# Mutating a minibinder against a VOC domain-containing protein

The surface this binder covers is a patchwork of helix, strand and loop, where nonpolar side chains lie among arginines, a glutamate and exposed backbone. It belongs to a VOC domain-containing protein from unclassified Candidatus Tectomicrobia.

Target sequence: MRIRGGYHHVHLTSPDPAAAASWYVRFLGAEIVSDADLRGARNVRLKAGEALLNIRASRAGERHAPAPANAHYGFNHICLAVDDLDEALRDAEAKRAVIAEPLFTLSSGRGFFLEGPDGVLVEIFEPKKG

Starting binder: SSFADGMSPSEKATLRRIAERRIARLQAEGIAAAREPGSDEAARRRQQRINTMRFLRRMLRELD

Co-folded model of the target and the binder:
């Protein structure tokens, strides 16, 4: 098996994919690239910069639990890069985004976290240049 | 409120659910943190949680 390139997409599930997608459009400037039934469930595909996201409903016979309220092992968040973190933070605050974690600074860059729909955490990260 | 102008009912409902979930998490974190020894850092984190919950409750009222 030879993996080509990086991640192709992130796949999310939601009880209401269109409502979840509208959050990504409003707060991240994402674009809806398709909204169709795919393999028996509504699938909304989005693009945020070069990042691809799929948000789908439950298929027949699937049972989804609500996202856990407490910390859990496994998948924690998605990370999206920006060129100007201060601008991103001002825009998020002006739109009343829910800031899950405030601005932090690391040797590798700066970031903050948004709380997205259905328990999805989104890190907004400005990589250090050089 | 002015920040909610132009939001659809679906967008408001989504933001409301996000804010409610965050409040519930902050409350749970506050209960767990009460089991730790007091410190200046712990006091700052407690105050930040209180301020954040107050902001989110105001947001929820503005979405109604």
């Amino acid at each position: 098996m030879r993996i080509r390139g990086g991640y192709h997409h992130v796949h999310l599930t939601s009880p209401d994919p269109a409502a979840a997608a509208s959050w990504y459009v409003r707060f991240l400037g994402a674009e809806i690239v398709s909204d169709a039934d795919l393999r028996g469930a509504r699938n909304v595909r989005l693009k945020a910069g070069e990042a691809l996201l799929n948000i789908r409903a439950s298929r027949a016979g699937e049972r989804h639990a609500p996202a856990p309220a407490n910390a859990h092992y496994g998948f924690n968040h998605i990370c999206l890069a920006v060129d100007d973190l201060d601008e991103a933070l001002r825009d998020a605050e002006a739109k009343r985004a829910v800031i899950a974690e405030p601005l932090f600074t690391l040797s590798s860059g700066r970031g903050f976290f948004l709380e997205g729909p259905d328990g999805v955490l989104v890190e907004i990260f400005e990589p250090k240049k050089g | 409120s002015s920040f909610a102008d132009g939001m659809s009912p679906s967008e408001k409902a989504t933001l409301r659910r996000i804010a409610e979930r965050r409040i519930a998490r902050l409350q749970a974190e506050g209960i767990a943190a009460a089991r730790e020894p007091g410190s200046d850092e712990a006091a700052r984190r407690r105050q930040q949680r209180i301020n954040t919950m107050r902001f989110l409750r105001r947001m929820l009222r503005e979405l109604d």

The binder has 64 residues and three helices. Its second helix sets Ile18 against target Trp23, Val98 and Pro117, while Arg21 and Arg22 form salt bridges with target Glu115. Residues not marked as the target's belong to the binder.

Each step mutates the reference, meaning the best design so far, and is compared with it. All structures and outcomes here are computed predictions, not laboratory measurements.

## Step 1: L15F, R22T, L56D

L15F, R22T and L56D bring a large predicted loss. In the reference, Leu15 meets target Phe27, Arg22 pairs with target Glu115, and Leu56 covers target Val98. The variant cannot be placed reliably, plausibly because threonine removes a salt bridge and aspartate puts charge against a nonpolar surface.

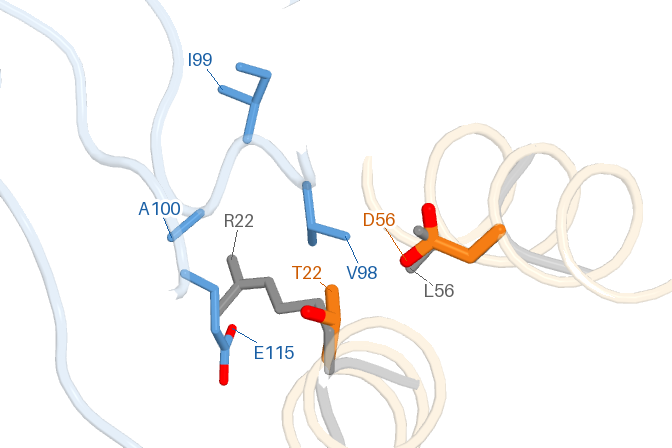
R22T and L56D overlaid on the reference pose near target Val98 and Glu115, with old side chains gray, new ones orange and target residues blue. Throughout, dashed lines are the polar contacts of just the one model drawn; the text follows the consensus of the predictions, so the two can differ.

## Step 2: R25Q, F55Y

The pair R25Q and F55Y is computed to be unfavorable. Beforehand, Arg25 grazes target Ala69 and Phe55 rests on target Arg96. The variant's placement is uncertain, and these modest contacts leave the loss unexplained.

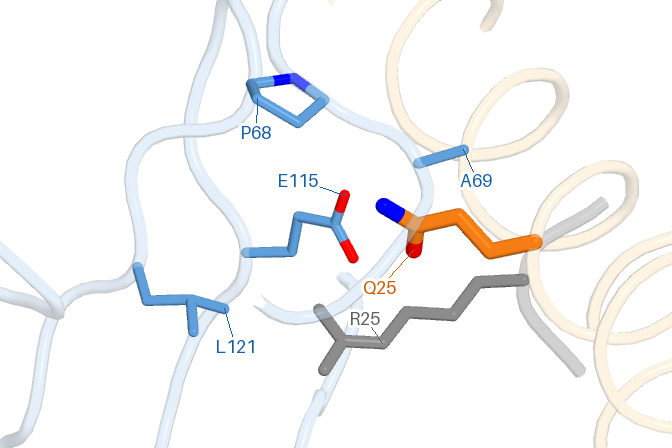
R25Q near target Pro68, Ala69 and Glu115.

## Step 3: M7L, F55Q

M7L with F55Q gives a predicted gain and becomes the reference. In the loop after the first helix, Leu7 keeps methionine's contact with target Arg26. Gln55 gives up the ring's contact with target Arg96, so that ring appears dispensable, though the contacts do not explain the gain.

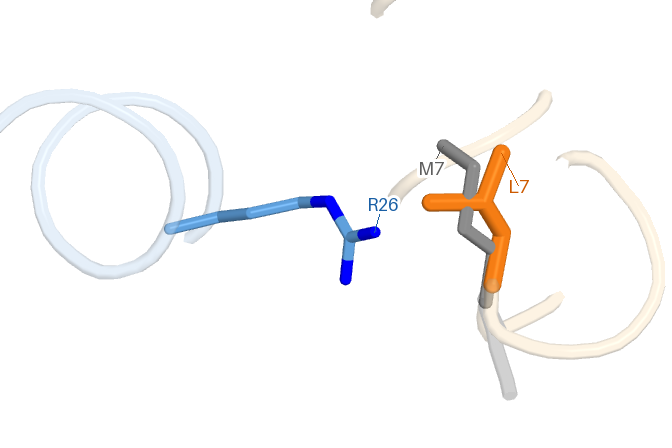
M7L beside target Arg26.

## Step 4: L7F, R22Y, E62K

A large predicted loss follows L7F, R22Y and E62K, with no dependable pose. The mutations enlarge the residue beside target Arg26 and remove the charges that pair Arg22 with target Glu115 and Glu62 with target Arg96. Lys62 may also repel that arginine.

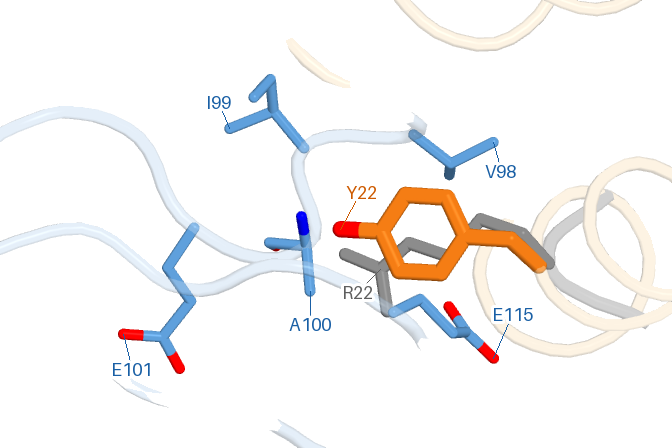
R22Y overlaid on the reference pose near target Val98, Ala100 and Glu115.

## Step 5: F3Q, L56T, M59Q

Together, F3Q, L56T and M59Q are computed to be unfavorable. Gln3 loses phenylalanine's contact with target Arg96, and Thr56 only skims target Val98. Gln59 trades methionine's packing for hydrogen bonds to the backbone of target Arg96 and Ala97. Elsewhere, Arg25 gains contacts while Thr14 loses them. The new polar interactions seem not to repay the lost nonpolar cover.

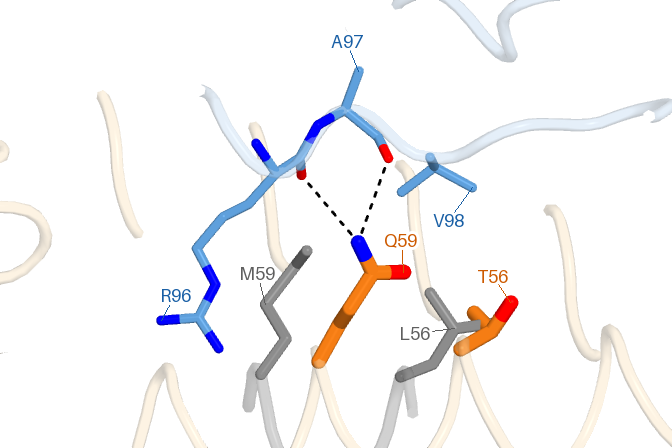
M59Q and L56T beside target Arg96, Ala97 and Val98.

## Step 6: S10F, E11W, M59R

With S10F, E11W and M59R, the predicted loss is large. Ser10 and Glu11 originally brush the target helix around Ser22, where bulky rings may not fit. Arg59 would bring positive charge to methionine's place beside target Arg96 and Val98. No trustworthy pose emerges to confirm either idea.

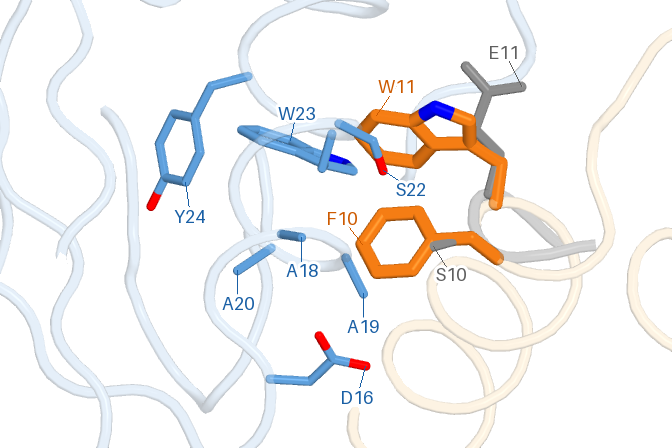
E11W and S10F overlaid on the reference pose near target Ala19 and Ser22.

## Step 7: G6T, T14N, M59L

G6T, T14N and M59L are computed to be favorable, and all are carried forward. Thr6, like glycine, only brushes target Arg26. Asn14 keeps the hydrogen bond to the backbone of target Ala19 and leans on that residue instead of target Trp23 and Pro117. Leu59 touches target Arg96 and Val98 more lightly than methionine.

Elsewhere, a hydrogen bond to the backbone of target Pro68 passes from Arg21 to Arg25, Phe3 reaches target Lys95, and Leu15 eases off target Phe27. The gain may reflect this wider resettling.

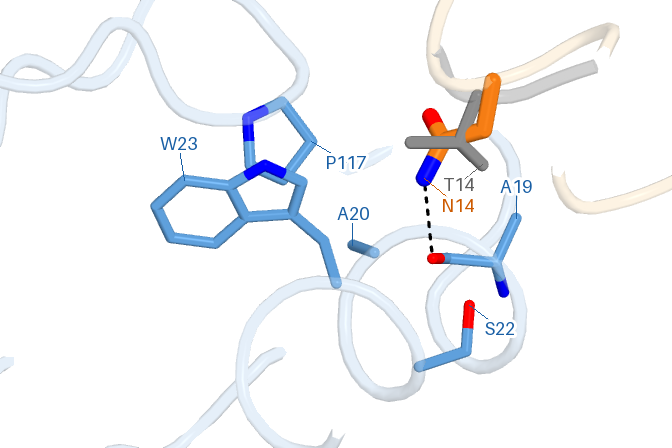
T14N near target Ala19, Trp23 and Pro117.

## Step 8: R25Y, G38E

R25Y and G38E produce a predicted loss. In the reference, Arg25 pairs with target Glu115 and hydrogen-bonds to the backbone of target Pro68 and Gly119, whereas Tyr25 simply lies against target Asn70. Binder loop position 38 makes no lasting contact either way, so losing the arginine is the likelier cause.

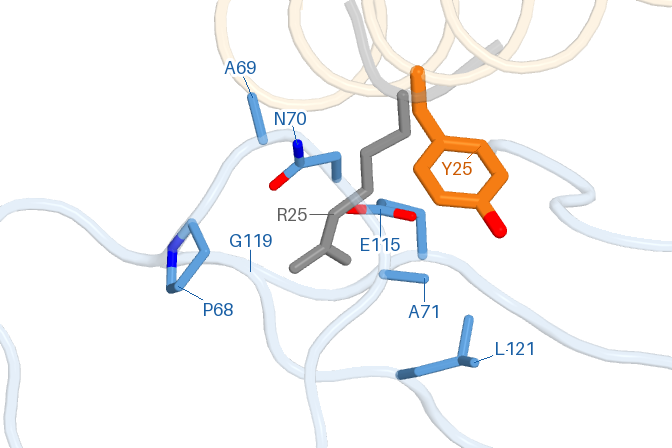
R25Y near target Pro68, Asn70 and Glu115.

## Step 9: L7V, E11R, E62K

The combination of L7V, E11R and E62K is computed to be strongly unfavorable and has no clear placement. Valine shortens the side chain touching target Arg26. The other mutations put positive charge near target Arg26 and Arg96, probably inviting repulsion as well as sacrificing Glu62's salt bridge.

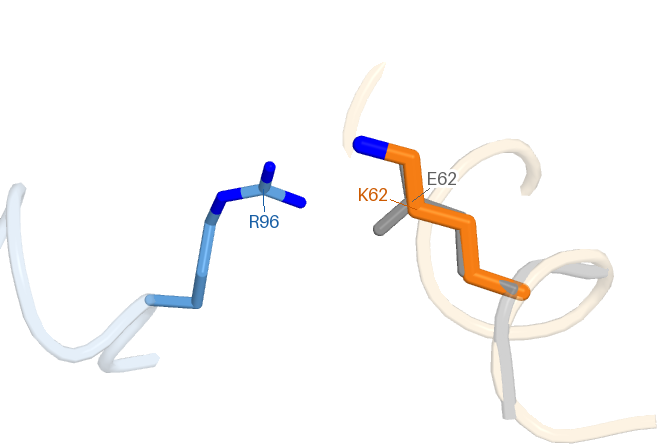
E62K overlaid on the reference pose beside target Arg96.

## Step 10: A4V, D40E, Q48K

A4V, D40E and Q48K yield a predicted gain and enter the reference. Val4, on the first helix, reaches target Arg96, which alanine does not steadily touch. Phe3 shifts from that arginine to target Arg26 and Phe27, and Glu11 gains a hydrogen bond to target Ser22. Position 40 stays off the interface, and Lys48 drops glutamine's contact with target Pro102. Valine's extra bulk is a plausible contributor, though it is not tested alone.

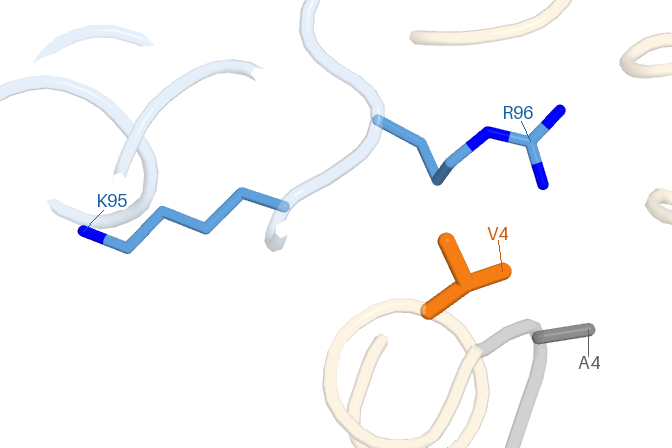
A4V near target Lys95 and Arg96, with the old binder overlaid on the new pose.

## Step 11: F3Q, R25K

F3Q and R25K lead to a large predicted loss and an unresolved pose. Glutamine removes the ring lying against target Arg26, Phe27 and Lys95. Lysine keeps Arg25's charge, but its amine probably cannot bridge target Glu115 and the nearby backbone as a broad guanidinium group does.

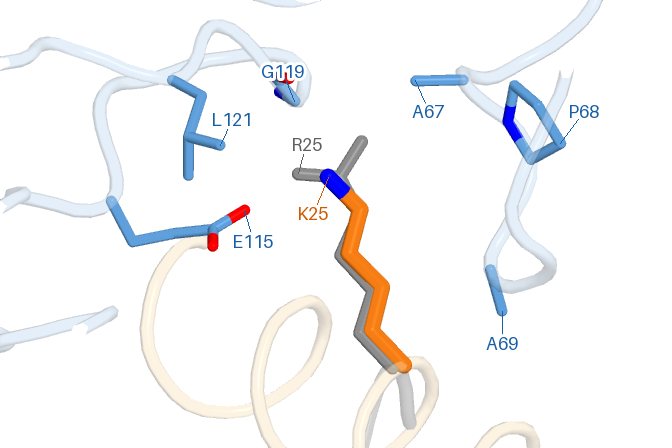
R25K overlaid on the reference pose near target Pro68, Glu115 and Gly119.

## Step 12: E11Q, A28G

E11Q and A28G are computed to be highly unfavorable, leaving the placement in doubt. Neutral glutamine cannot reproduce the salt bridge Glu11 now makes with target Arg26. Glycine deletes the methyl group touching target Ala69 and Asn70, and may also loosen the binder's second helix.

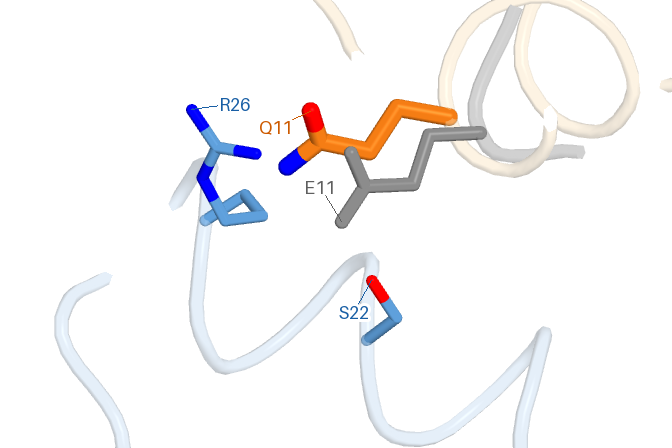
E11Q overlaid on the reference pose near target Ser22 and Arg26.

## Step 13: E11S, A19D, R21K

For E11S, A19D and R21K, the result is a large predicted loss without a reliable structure. Ser11 lacks the charge to pair with target Arg26, and Asp19 brings an acid near nonpolar target Val98. Lys21 may miss arginine's hydrogen bond to the backbone of target Ala67.

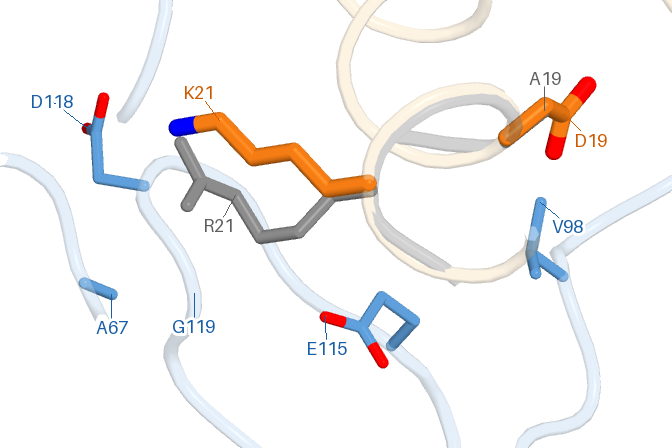
R21K and A19D overlaid on the reference pose near target Ala67, Val98 and Asp118.

## Step 14: L15Q, R21Y, R22L

L15Q, R21Y and R22L are computed to be very unfavorable. In the reference, Leu15 again meets target Phe27, Arg21 lies along target Asp118 and Gly119, and Arg22 pairs with target Glu115. The variant finds no convincing pose, perhaps because it offers a polar group to an aromatic ring and withdraws positive charge from an acidic patch.

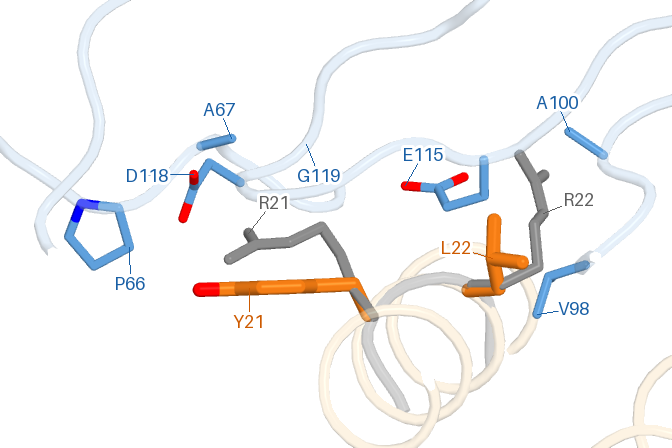
R22L and R21Y overlaid on the reference pose near target Glu115 and Asp118.

## Step 15: A28S, L59D, E62Y

A28S, L59D and E62Y incur a steep predicted loss. Serine adds polarity against target Ala69 and Asn70, while the other mutations remove Leu59's packing and Glu62's salt bridge at target Arg96. Asp59 could in principle pair with that arginine, but no credible pose supports this.

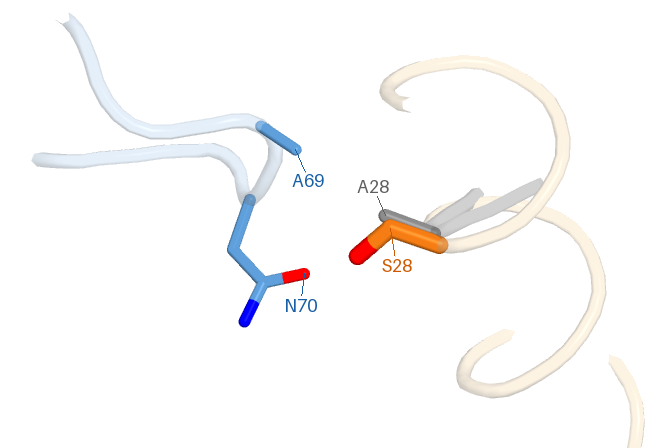
A28S overlaid on the reference pose beside target Ala69 and Asn70.

## Step 16: L15T, E20R, G38E

The set L15T, E20R and G38E is computed to be strongly unfavorable, with an uncertain pose. Of the original residues, only Leu15 steadily touches the target, at Phe27. Shorter, branched threonine may lose that contact and weaken the helix, although the charge changes could also matter.

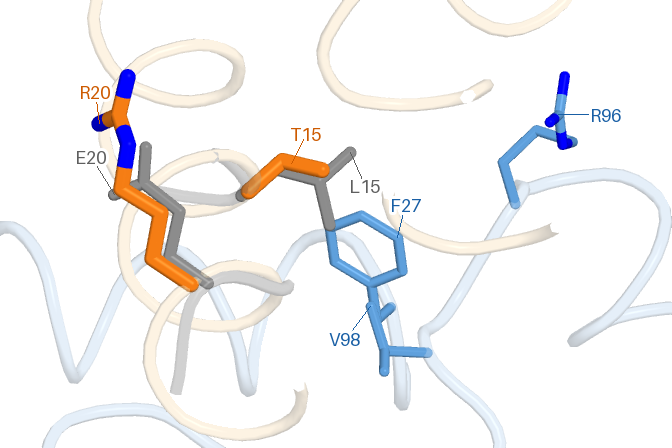
L15T and E20R overlaid on the reference pose, with target Phe27, Arg96 and Val98.

## Step 17: E11R, R21Y, L59Y

A large predicted loss accompanies E11R, R21Y and L59Y. Arg11 would face target Arg26 with a like charge, Tyr21 may forfeit the hydrogen bond to target Ala67, and Tyr59 may crowd target Arg96. Without a settled pose, these remain inferences.

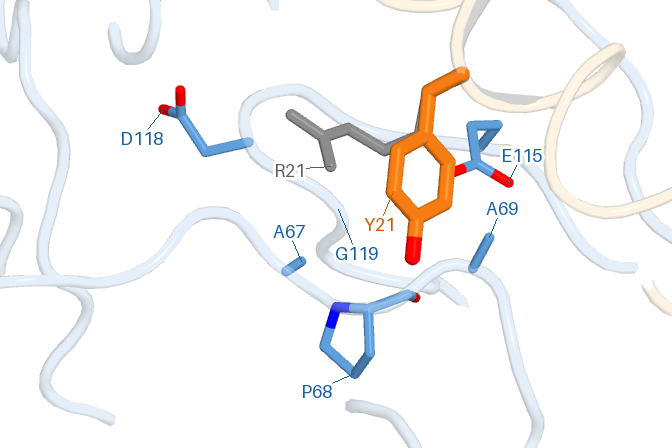
R21Y overlaid on the reference pose near target Ala67, Asp118 and Gly119.

## Step 18: E11Q, R22W, R25Y

E11Q, R22W and R25Y are computed to be highly unfavorable, and the variant cannot be positioned with assurance. Each mutation neutralizes a salt-bridge partner: Glu11 for target Arg26, and both arginines for target Glu115. Aromatic bulk appears a poor substitute for matched charges.

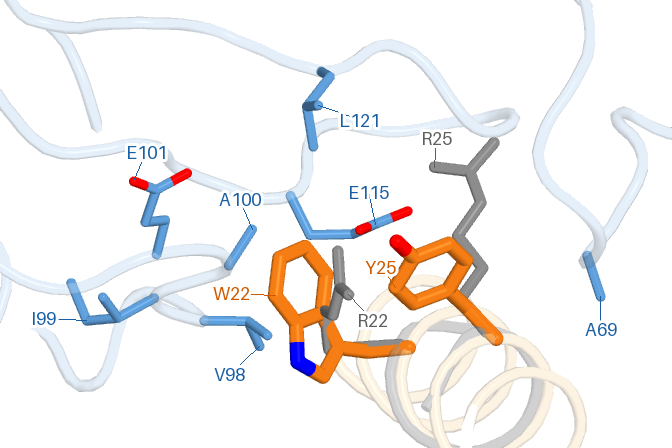
R25Y and R22W overlaid on the reference pose near target Ala69, Val98 and Glu115.

## Step 19: F3L, R22K, L56I

F3L, R22K and L56I give a large predicted loss and no firm placement. Each keeps its side chain's general character but alters its shape: position 3 against target Phe27, position 22 against target Glu115, and position 56 against target Val98. At least one site seems to need a particular geometry.

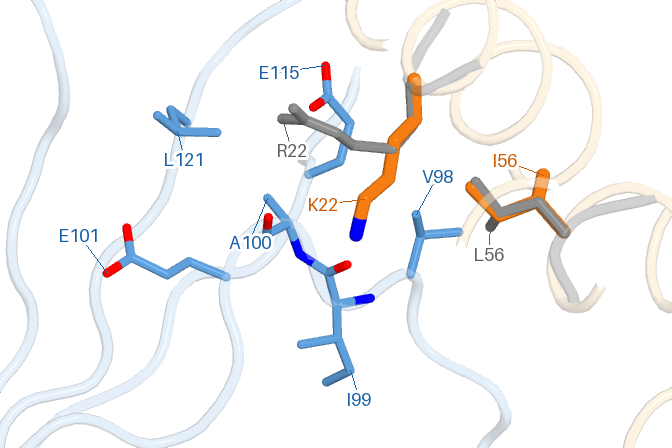
R22K and L56I overlaid on the reference pose near target Val98, Ala100 and Glu115.

## The final design

The best design is the reference from step 10, carrying A4V, G6T, M7L, T14N, D40E, Q48K, F55Q and M59L. It shows a large predicted gain over the start, and its interface is modelled with confidence.

Final binder: SSFVDTLSPSEKANLRRIAERRIARLQAEGIAAAREPGSEEAARRRQKRINTMRQLRRLLRELD

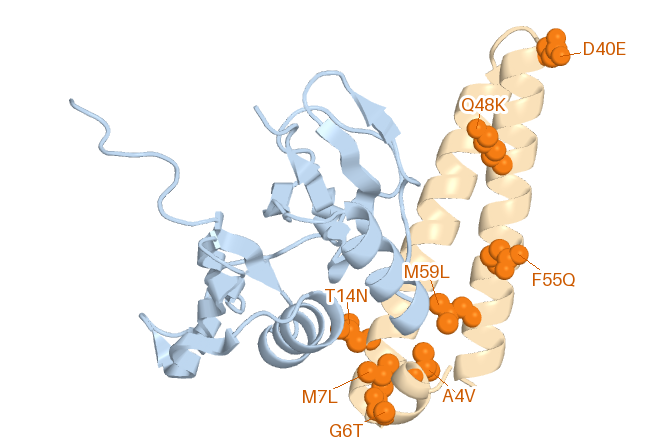
The final complex, with the target pale blue, the binder pale orange and side chains that differ from the start as orange spheres.

## What this target wants

The predictions favor a second helix with matched charges: Arg22 and Arg25 at target Glu115, Arg21 between target Ala67 and Asp118, and Glu11 at target Ser22 and Arg26. On the third helix, Glu62 pairs with target Arg96.

They also favor well-fitted nonpolar side chains: Phe3 and Leu15 at target Phe27, Val4 and Leu59 along target Arg96, Leu56 at target Val98, and small Ala28 at target Ala69. Ile18 is central but never varied. Thr6 and Asn14 supply hydrogen bonds to target Arg26 and Ala19, respectively.

Because mutations always come in groups, individual preferences are inferred. Still, the predictions argue against placing positive charge at binder positions 11, 59 or 62, making the nonpolar contacts polar, or replacing the binder's interface arginines, even with lysine.